A binder for this site has to cover a small hydrophobic patch of phenylalanine, valine and proline that is surrounded by acidic side chains, which are costly to bury without polar partners. The target is a YCII-related domain-containing protein from Oceanospirillales, possibly a single domain of it, and the binder is a nanobody. All structures and binding outcomes here are computed predictions, not experimental measurements.

Target sequence: MRLACIFTDKIEMNEHRKMYGSDHLNYLKENNKEILIGGGFRDEVDGQFVGGMWILEVASFERATELIENDPYFVPELRSYKLKLWGKACDEPVVL

Starting nanobody: EVQLVESGGGLVQAGGSLRLSCVASGIIIEDHIMAWYRQPPGNERDWVATIKKKYLHYADSVKGRFTVSRDNAKNTLYLQMNSLEPEDTATYYCWDYKEDIWGQGTLVTVSS

Predicted starting complex, target first:
């Protein structure tokens, strides 16, 4: 199943990103068969990150929750998330 | 039955130190996301510190003064509080994210 995960971060998350950035990137690389793409949200072009989004290909919602909560970036007091089933509107492949 | 029991609170003078303990029973907390919160008198419960495996995170108001740790052999979460200030006066609670359970709290009073 394919899921979209939308992260919402508190402002205090920015210090956490600095401390654990390398661990986070390694985690994404290690799990890239299931975490297909991830990226950060900003409200302004040169602004700070306020959240992020993943697209996942996983067997279950439970597996998605496991992947999200094992991420070095995940601290419940700093980061919340929502999961939705997701699908491409068009079949054409996209490279970002 | 899953329980968390805090202890180690008391009266301490400003600049002093205390170590709080949270003993877990009915679960093994080794890999759990766990946190300390505090509730100052007449105020809402505020986050203090979180432990997730080896990753530690602190509220800005306690960074450099407080240390969260875990003893897996004793199934116990600790909060070492140094350089205590009157603003640290609160009831301190431990919390387990997975079980969504709280301890009863332990009162810390910091006098001027």
């Amino acid at each position: 199943m394919r899921l979209a995960c939308i992260f919402t971060d508190k402002i205090e998350m920015n210090e956490h990103r600095k401390m654990y950035g390398s661990d986070h990137l390694n985690y994404l690389k290690e799990n890239n068969k299931e975490i297909l793409i991830g990226g950060g949200f900003r409200d302004e072009v040169d602004g700070q990150f306020v959240g992020g989004m993943w697209i996942l290909e996983v067997a279950s919602f439970e597996r998605a929750t496991e992947l999200i909560e094992n991420d070095p970036y995940f601290v419940p007091e700093l980061r919340s998330y929502k999961l939705k089933l997701w699908g491409k509107a068009c079949d054409e492949p996209v490279v970002l | 039955e899953v329980q968390l029991v805090e202890s180690g609170g008391g009266l301490v003078q400003a600049g002093g130190s205390l170590r709080l303990s949270c003993v877990a029973s009915g679960i093994i907390i080794e890999d759990h996301i766990m946190a300390w919160y505090r509730q100052p008198p007449g105020n809402e419960r505020d986050w203090v510190a979180t432990i997730k495996k080896k990753y530690l995170h602190y509220a800005d108001s306690v960074k450099g003064r407080f240390t969260v740790s875990r003893d897996n052999a004793k199934n116990t979460l600790y909060l070492q509080m140094n350089s205590l200030e009157p603003e640290d006066t609160a009831t301190y609670y431990c919390w387990d994210y997975k079980e969504d359970i709280w301890g009863q709290g332990t009162l810390v009073t910091v006098s001027s």

Residues are numbered sequentially along each chain, not by an antibody scheme. Each candidate changes the baseline, the best nanobody so far, and is compared with it.

## Candidate 1

Q: How does Tyr97 to Phe stack up against the baseline on predicted binding?

A: Roughly level, so the baseline stays. In CDR3, Tyr97 packs against the target's Glu69, Phe74 and Pro76 and hydrogen-bonds to Glu69. Phe keeps the packing without the bond, suggesting that the ring matters more than the hydroxyl.

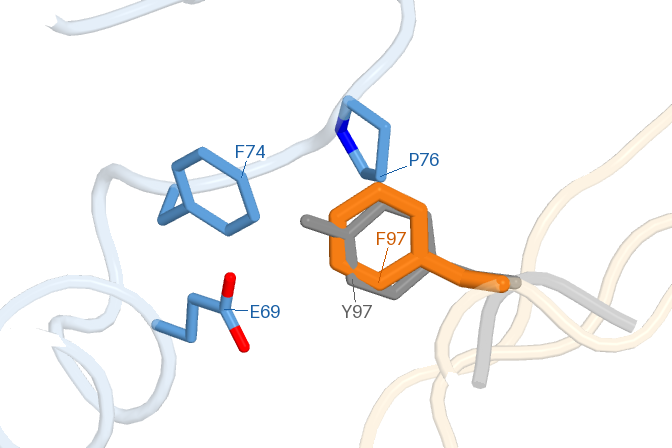
Tyr97 to Phe beside Glu69, Phe74 and Pro76, with the old side chain gray, the new one orange and target residues blue. In every panel, a dashed line is a polar contact in that particular model; the text follows the consensus of the predictions, so the two can differ.

## Candidate 2

Q: Does Lys52 to Phe, together with Tyr97 to Leu, impair predicted binding?

A: Yes, severely. Lys52 in CDR2 hydrogen-bonds to the target's backbone at Glu69, Asp71 and Phe74, which a Phe side chain cannot do, while Leu removes the ring at 97. No reliable pose emerges, and either change could be responsible.

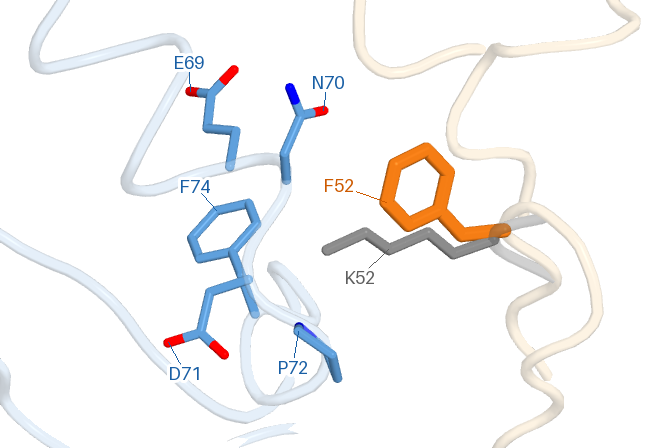
Lys52 to Phe, overlaid on the earlier pose, near target residues Glu69 through Pro72 and Phe74.

## Candidate 3

Q: How does Tyr55 to Ile, with Tyr97 to Asn, rate as a modification?

A: Very harmful to binding, the prediction says. Tyr55 in CDR2 lies against the target's Tyr20, Asp23 and Pro72 and hydrogen-bonds to Asp23. With both rings gone, the nanobody cannot be placed confidently, and the two effects cannot be separated.

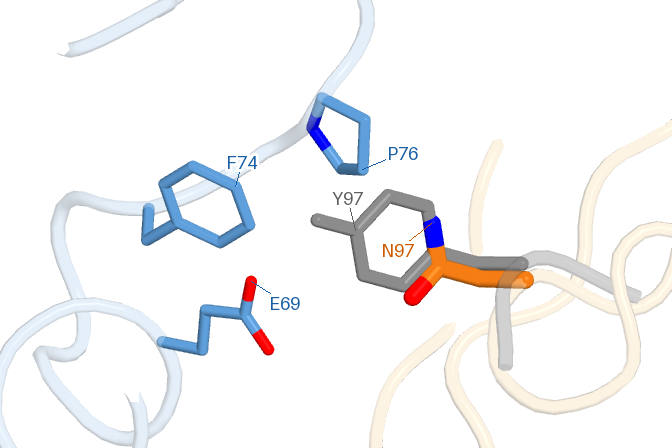
Tyr97 to Asn, superimposed on the earlier pose, with the target's Glu69, Phe74 and Pro76.

## Candidate 4

Q: Where does Ile33 to Phe stand against the baseline?

A: Far behind in predicted binding. Ile33 in CDR1 rests on the target's Phe74 and Pro76. The variant finds no dependable pose, perhaps because a ring is too bulky for that space.

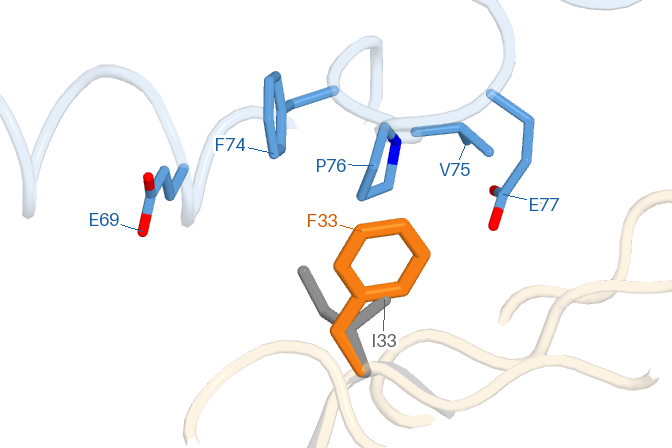
Ile33 to Phe, laid onto the earlier pose, near the target's Glu69 and Phe74 through Glu77.

## Candidate 5

Q: Is Thr50 to Asp expected to impair binding?

A: Yes, greatly. Thr50 in CDR2 packs against the target's Val75 and hydrogen-bonds to Glu77. Asp would trade that donor for a negative charge beside another, which may explain why the pose becomes uncertain.

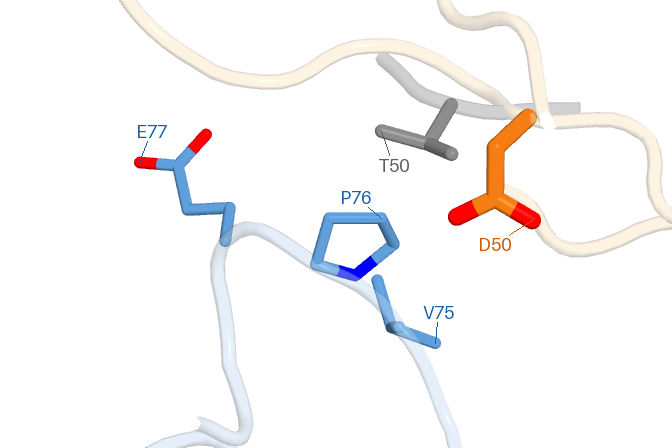
Thr50 to Asp beside the target's Val75, Pro76 and Glu77.

## Candidate 6

Q: How would you rate Lys53 to Gln for predicted binding?

A: Neutral, most likely, and it is not kept. Both side chains at this CDR2 position only graze the target's Asn70, so the charge appears to contribute little.

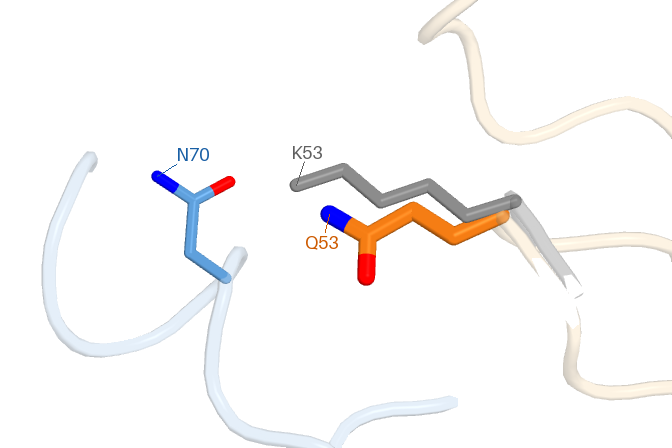
Lys53 to Gln near the target's Asn70.

## Candidate 7

Q: How does Thr50 to Lys compare with the baseline?

A: It falls far behind in the prediction, with no trustworthy pose. A positive charge might seem suited to the target's Glu77, but Lys is much longer than Thr. With either charge faring badly, size and hydrogen-bond geometry probably govern this spot beside the target's Val75.

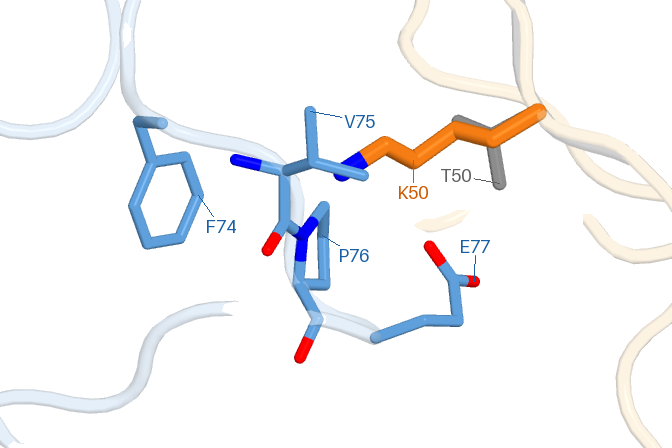
Lys replacing Thr50, overlaid on the earlier pose, with the target's Phe74 through Glu77.

## Candidate 8

Q: Does Lys52 to Arg impair modelled binding?

A: No, it improves it, and Arg52 enters the baseline. Arg exchanges Lys's backbone bonds for one to the backbone of the target's Asn70, and still packs against that residue. Nearby, the nanobody's Lys54 gains a backbone hydrogen bond to the target's Tyr20 and a salt bridge with Asp23.

These gains may outweigh two apparent costs: the nanobody's Tyr55 loses its bond to Asp23, and its Asp60 approaches the target's like-charged Glu15.

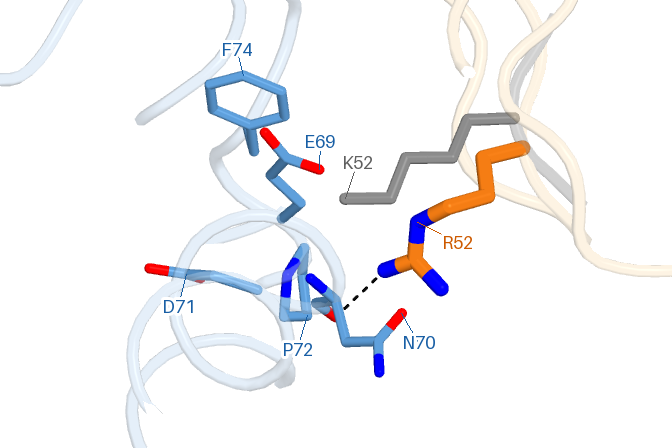
Lys52 to Arg with target residues Glu69 through Pro72 and Phe74.

## Candidate 9

Q: How does Ile28 to Asn, with Tyr55 to Phe, rate for predicted binding?

A: Beneficial, most likely, and both changes are carried forward. Position 28 in CDR1 has no lasting target contact either way. Phe55 covers the target's Tyr20, Asp23 and Pro72 as Tyr did, shedding a hydroxyl that no longer bonds to the target. The contacts do not explain the gain, and neither change can be credited alone.

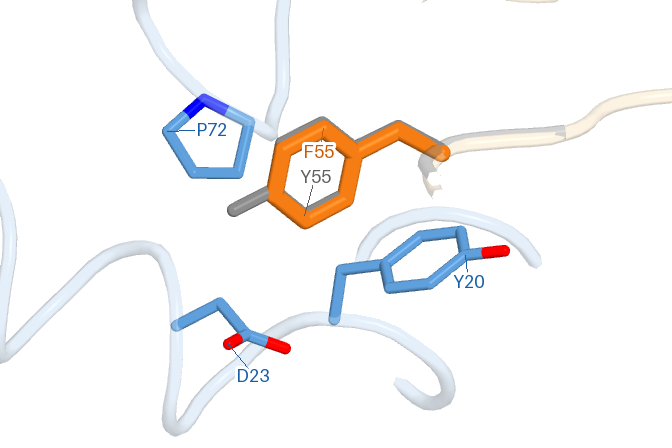
Tyr55 to Phe against the target's Tyr20, Asp23 and Pro72.

## Candidate 10

Q: How does His57 to Ser stack up against the baseline?

A: Ahead in predicted binding, so Ser57 is kept. In CDR2, His57 hydrogen-bonds to the target's His16 and packs against His16, Val75 and Leu78. Ser retains only the Val75 contact, but the nanobody's framework Trp47 now reaches Leu78. The smaller side chain may let the surfaces settle together.

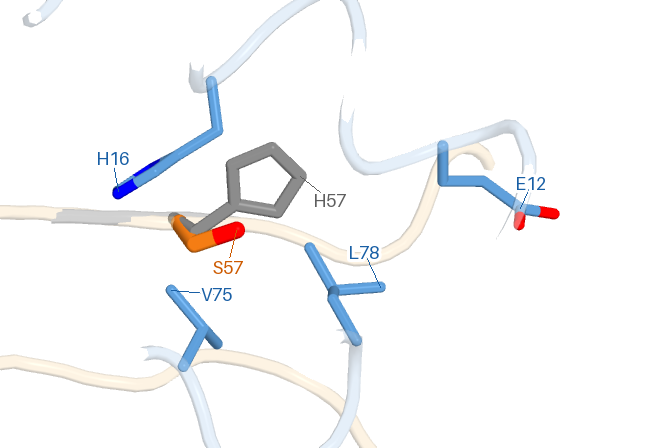
His57 to Ser with the target's Glu12, His16, Val75 and Leu78.

## Candidate 11

Q: Does Arg52 to Asn, with Phe55 to Tyr, impair predicted binding?

A: No, it is left about intact, and the baseline stands. Asn52 bonds to the target's backbone at Glu69 and Phe74 instead of Asn70, while Tyr55 packs as Phe did. The nanobody's Lys53 now leans on Asn70, but its Lys54 loses both links to the target's Tyr20 and Asp23. The gains and losses may cancel.

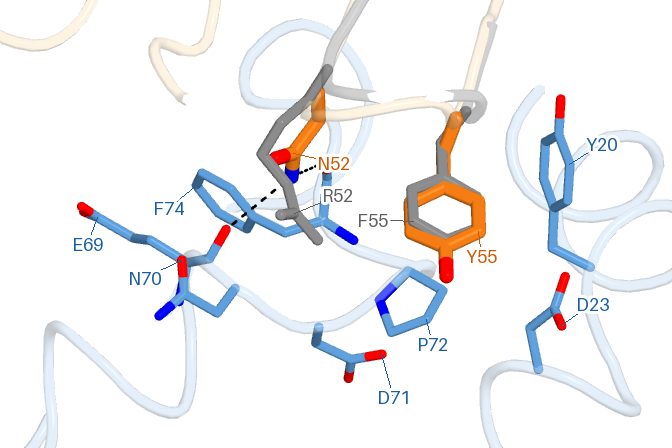
Arg52 to Asn and Phe55 to Tyr near the target's Tyr20, Asp23, Glu69 through Pro72 and Phe74.

## Candidate 12

Q: How would you rate Tyr97 to Gly?

A: Very harmful to predicted binding. Gly leaves no side chain to cover the target's Glu69, Phe74 and Pro76, and no convincing pose remains. Since Phe is tolerated, the missing ring is the likely cause, though extra loop flexibility could contribute.

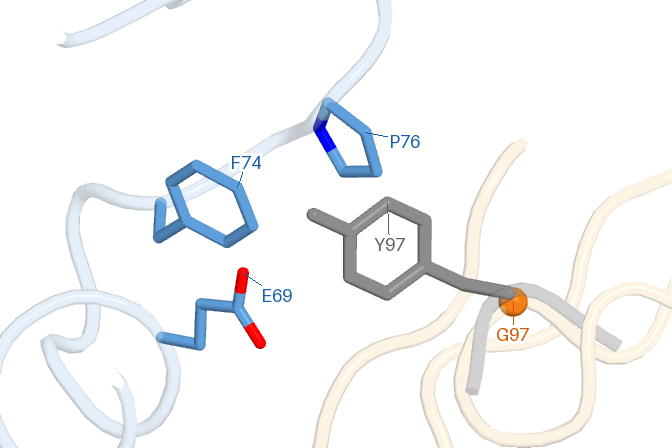
Tyr97 to Gly, superimposed on the earlier pose, beside the target's Glu69, Phe74 and Pro76.

## Candidate 13

Q: Where does Thr50 to Leu stand against the baseline?

A: Far behind in modelled binding. Leu touches the target's Val75 and Pro76 but cannot hydrogen-bond to Glu77, and the pose shifts. The nanobody's Ile33 slides from the target's Phe74 and Pro76 to Glu69, its Trp47 picks up Val75, and its Arg52 switches from the Asn70 backbone to that of Pro72. Like Asp and Lys, Leu seems a poor substitute for a compact hydroxyl donor.

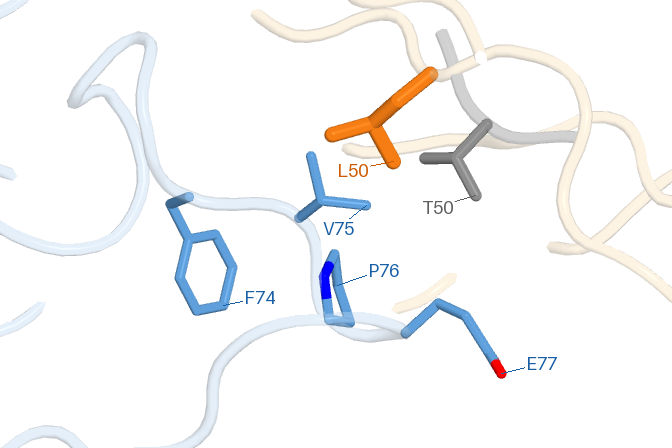
Thr50 to Leu with the target's Phe74 through Glu77.

## Candidate 14

Q: Is Arg52 to His predicted to impair binding?

A: Yes. His still packs against the target's Asn70 but bonds to the backbone of Glu69 and Phe74 instead. The nanobody's Ser57 gains a hydrogen bond to the target's His16, while its Lys54 loses the one to Tyr20. The Asn52 candidate also loses that bond yet stays level, so contacts alone do not explain the drop.

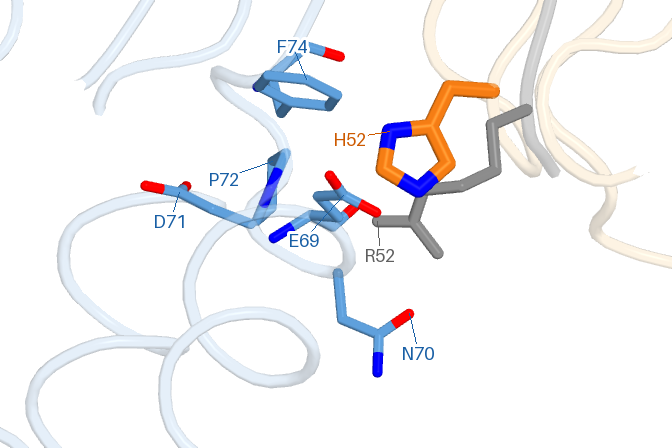
Arg52 to His near target residues Glu69 through Pro72 and Phe74.

## Candidate 15

Q: How does Tyr97 to Gln rate for predicted binding?

A: Very harmful, most likely. Gln could in principle hydrogen-bond to the target's Glu69, yet it holds no stable target contact. The nanobody's Asp60 is no longer near the target's Glu15, but any relief is evidently insufficient. Again, the ring seems to be what counts.

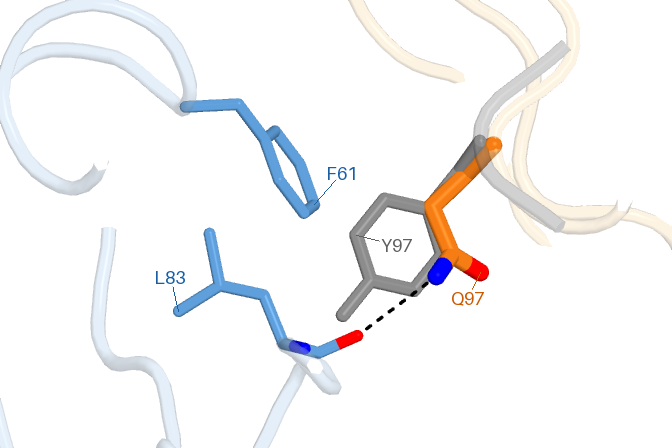
Tyr97 to Gln, with the old binder laid onto the new pose and the target's Phe61 and Leu83 drawn.

## Candidate 16

Q: How does Lys54 to Trp compare with the baseline?

A: It is predicted to trail far behind, without a reliable pose. Lys54 in CDR2 forms a salt bridge with the target's Asp23 and a backbone hydrogen bond to Tyr20. Trp cannot supply the charge, and its bulk may also disturb the loop.

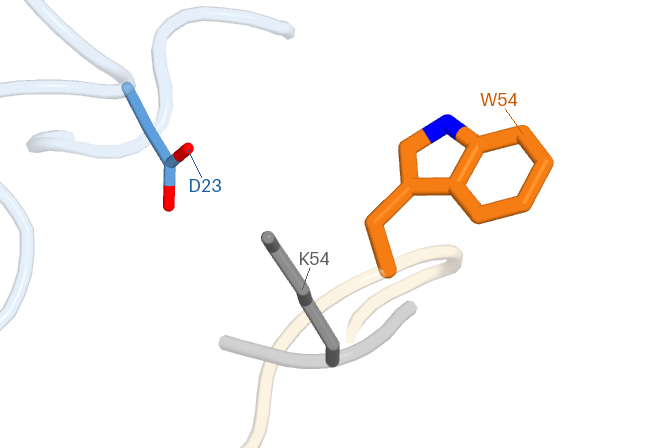
Lys54 to Trp beside the target's Asp23.

## The resulting design

Candidate 10 is the best overall, carrying Ile28 to Asn, Lys52 to Arg, Tyr55 to Phe and His57 to Ser. Its interface is modelled confidently, and its predicted binding is far better than the starting nanobody's.

Final nanobody: EVQLVESGGGLVQAGGSLRLSCVASGINIEDHIMAWYRQPPGNERDWVATIRKKFLSYADSVKGRFTVSRDNAKNTLYLQMNSLEPEDTATYYCWDYKEDIWGQGTLVTVSS

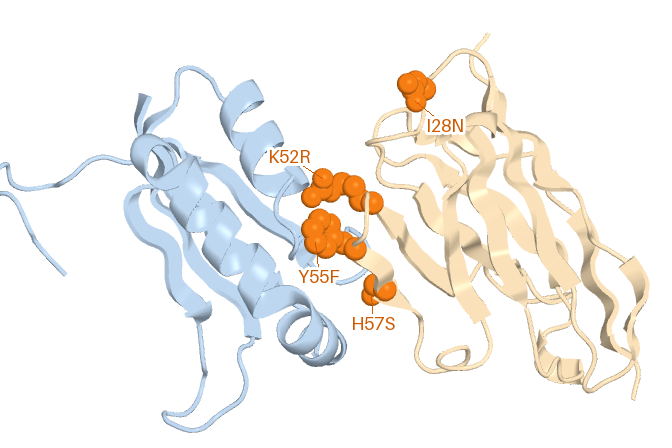
The final complex, with the target pale blue, the binder pale orange and side chains that differ from the start as orange spheres.

## What this target wants

The predictions favor close-fitting cover for the target's Phe74, Val75 and Pro76: an aromatic ring at nanobody position 97, Ile at 33 and Thr at 50. Thr50 also hydrogen-bonds to the target's Glu77, as does the nanobody's framework Tyr37, with Trp47 packed alongside.

Elsewhere in CDR2, they favor Arg52 bonding to the target's backbone, Lys54 pairing with its Asp23, a ring at 55 over its Tyr20 and Pro72, and a small Ser at 57. The nanobody's Leu56 adds a backbone bond to Tyr20, and its Lys63 a salt bridge with the target's Glu15. Its Asp60 remains near the target's Glu12 and Glu15, a possible repulsion that no candidate tests directly.

The predictions argue against removing the ring at 97, putting Phe at 33 or Trp at 54, and placing charge or bulk at 50.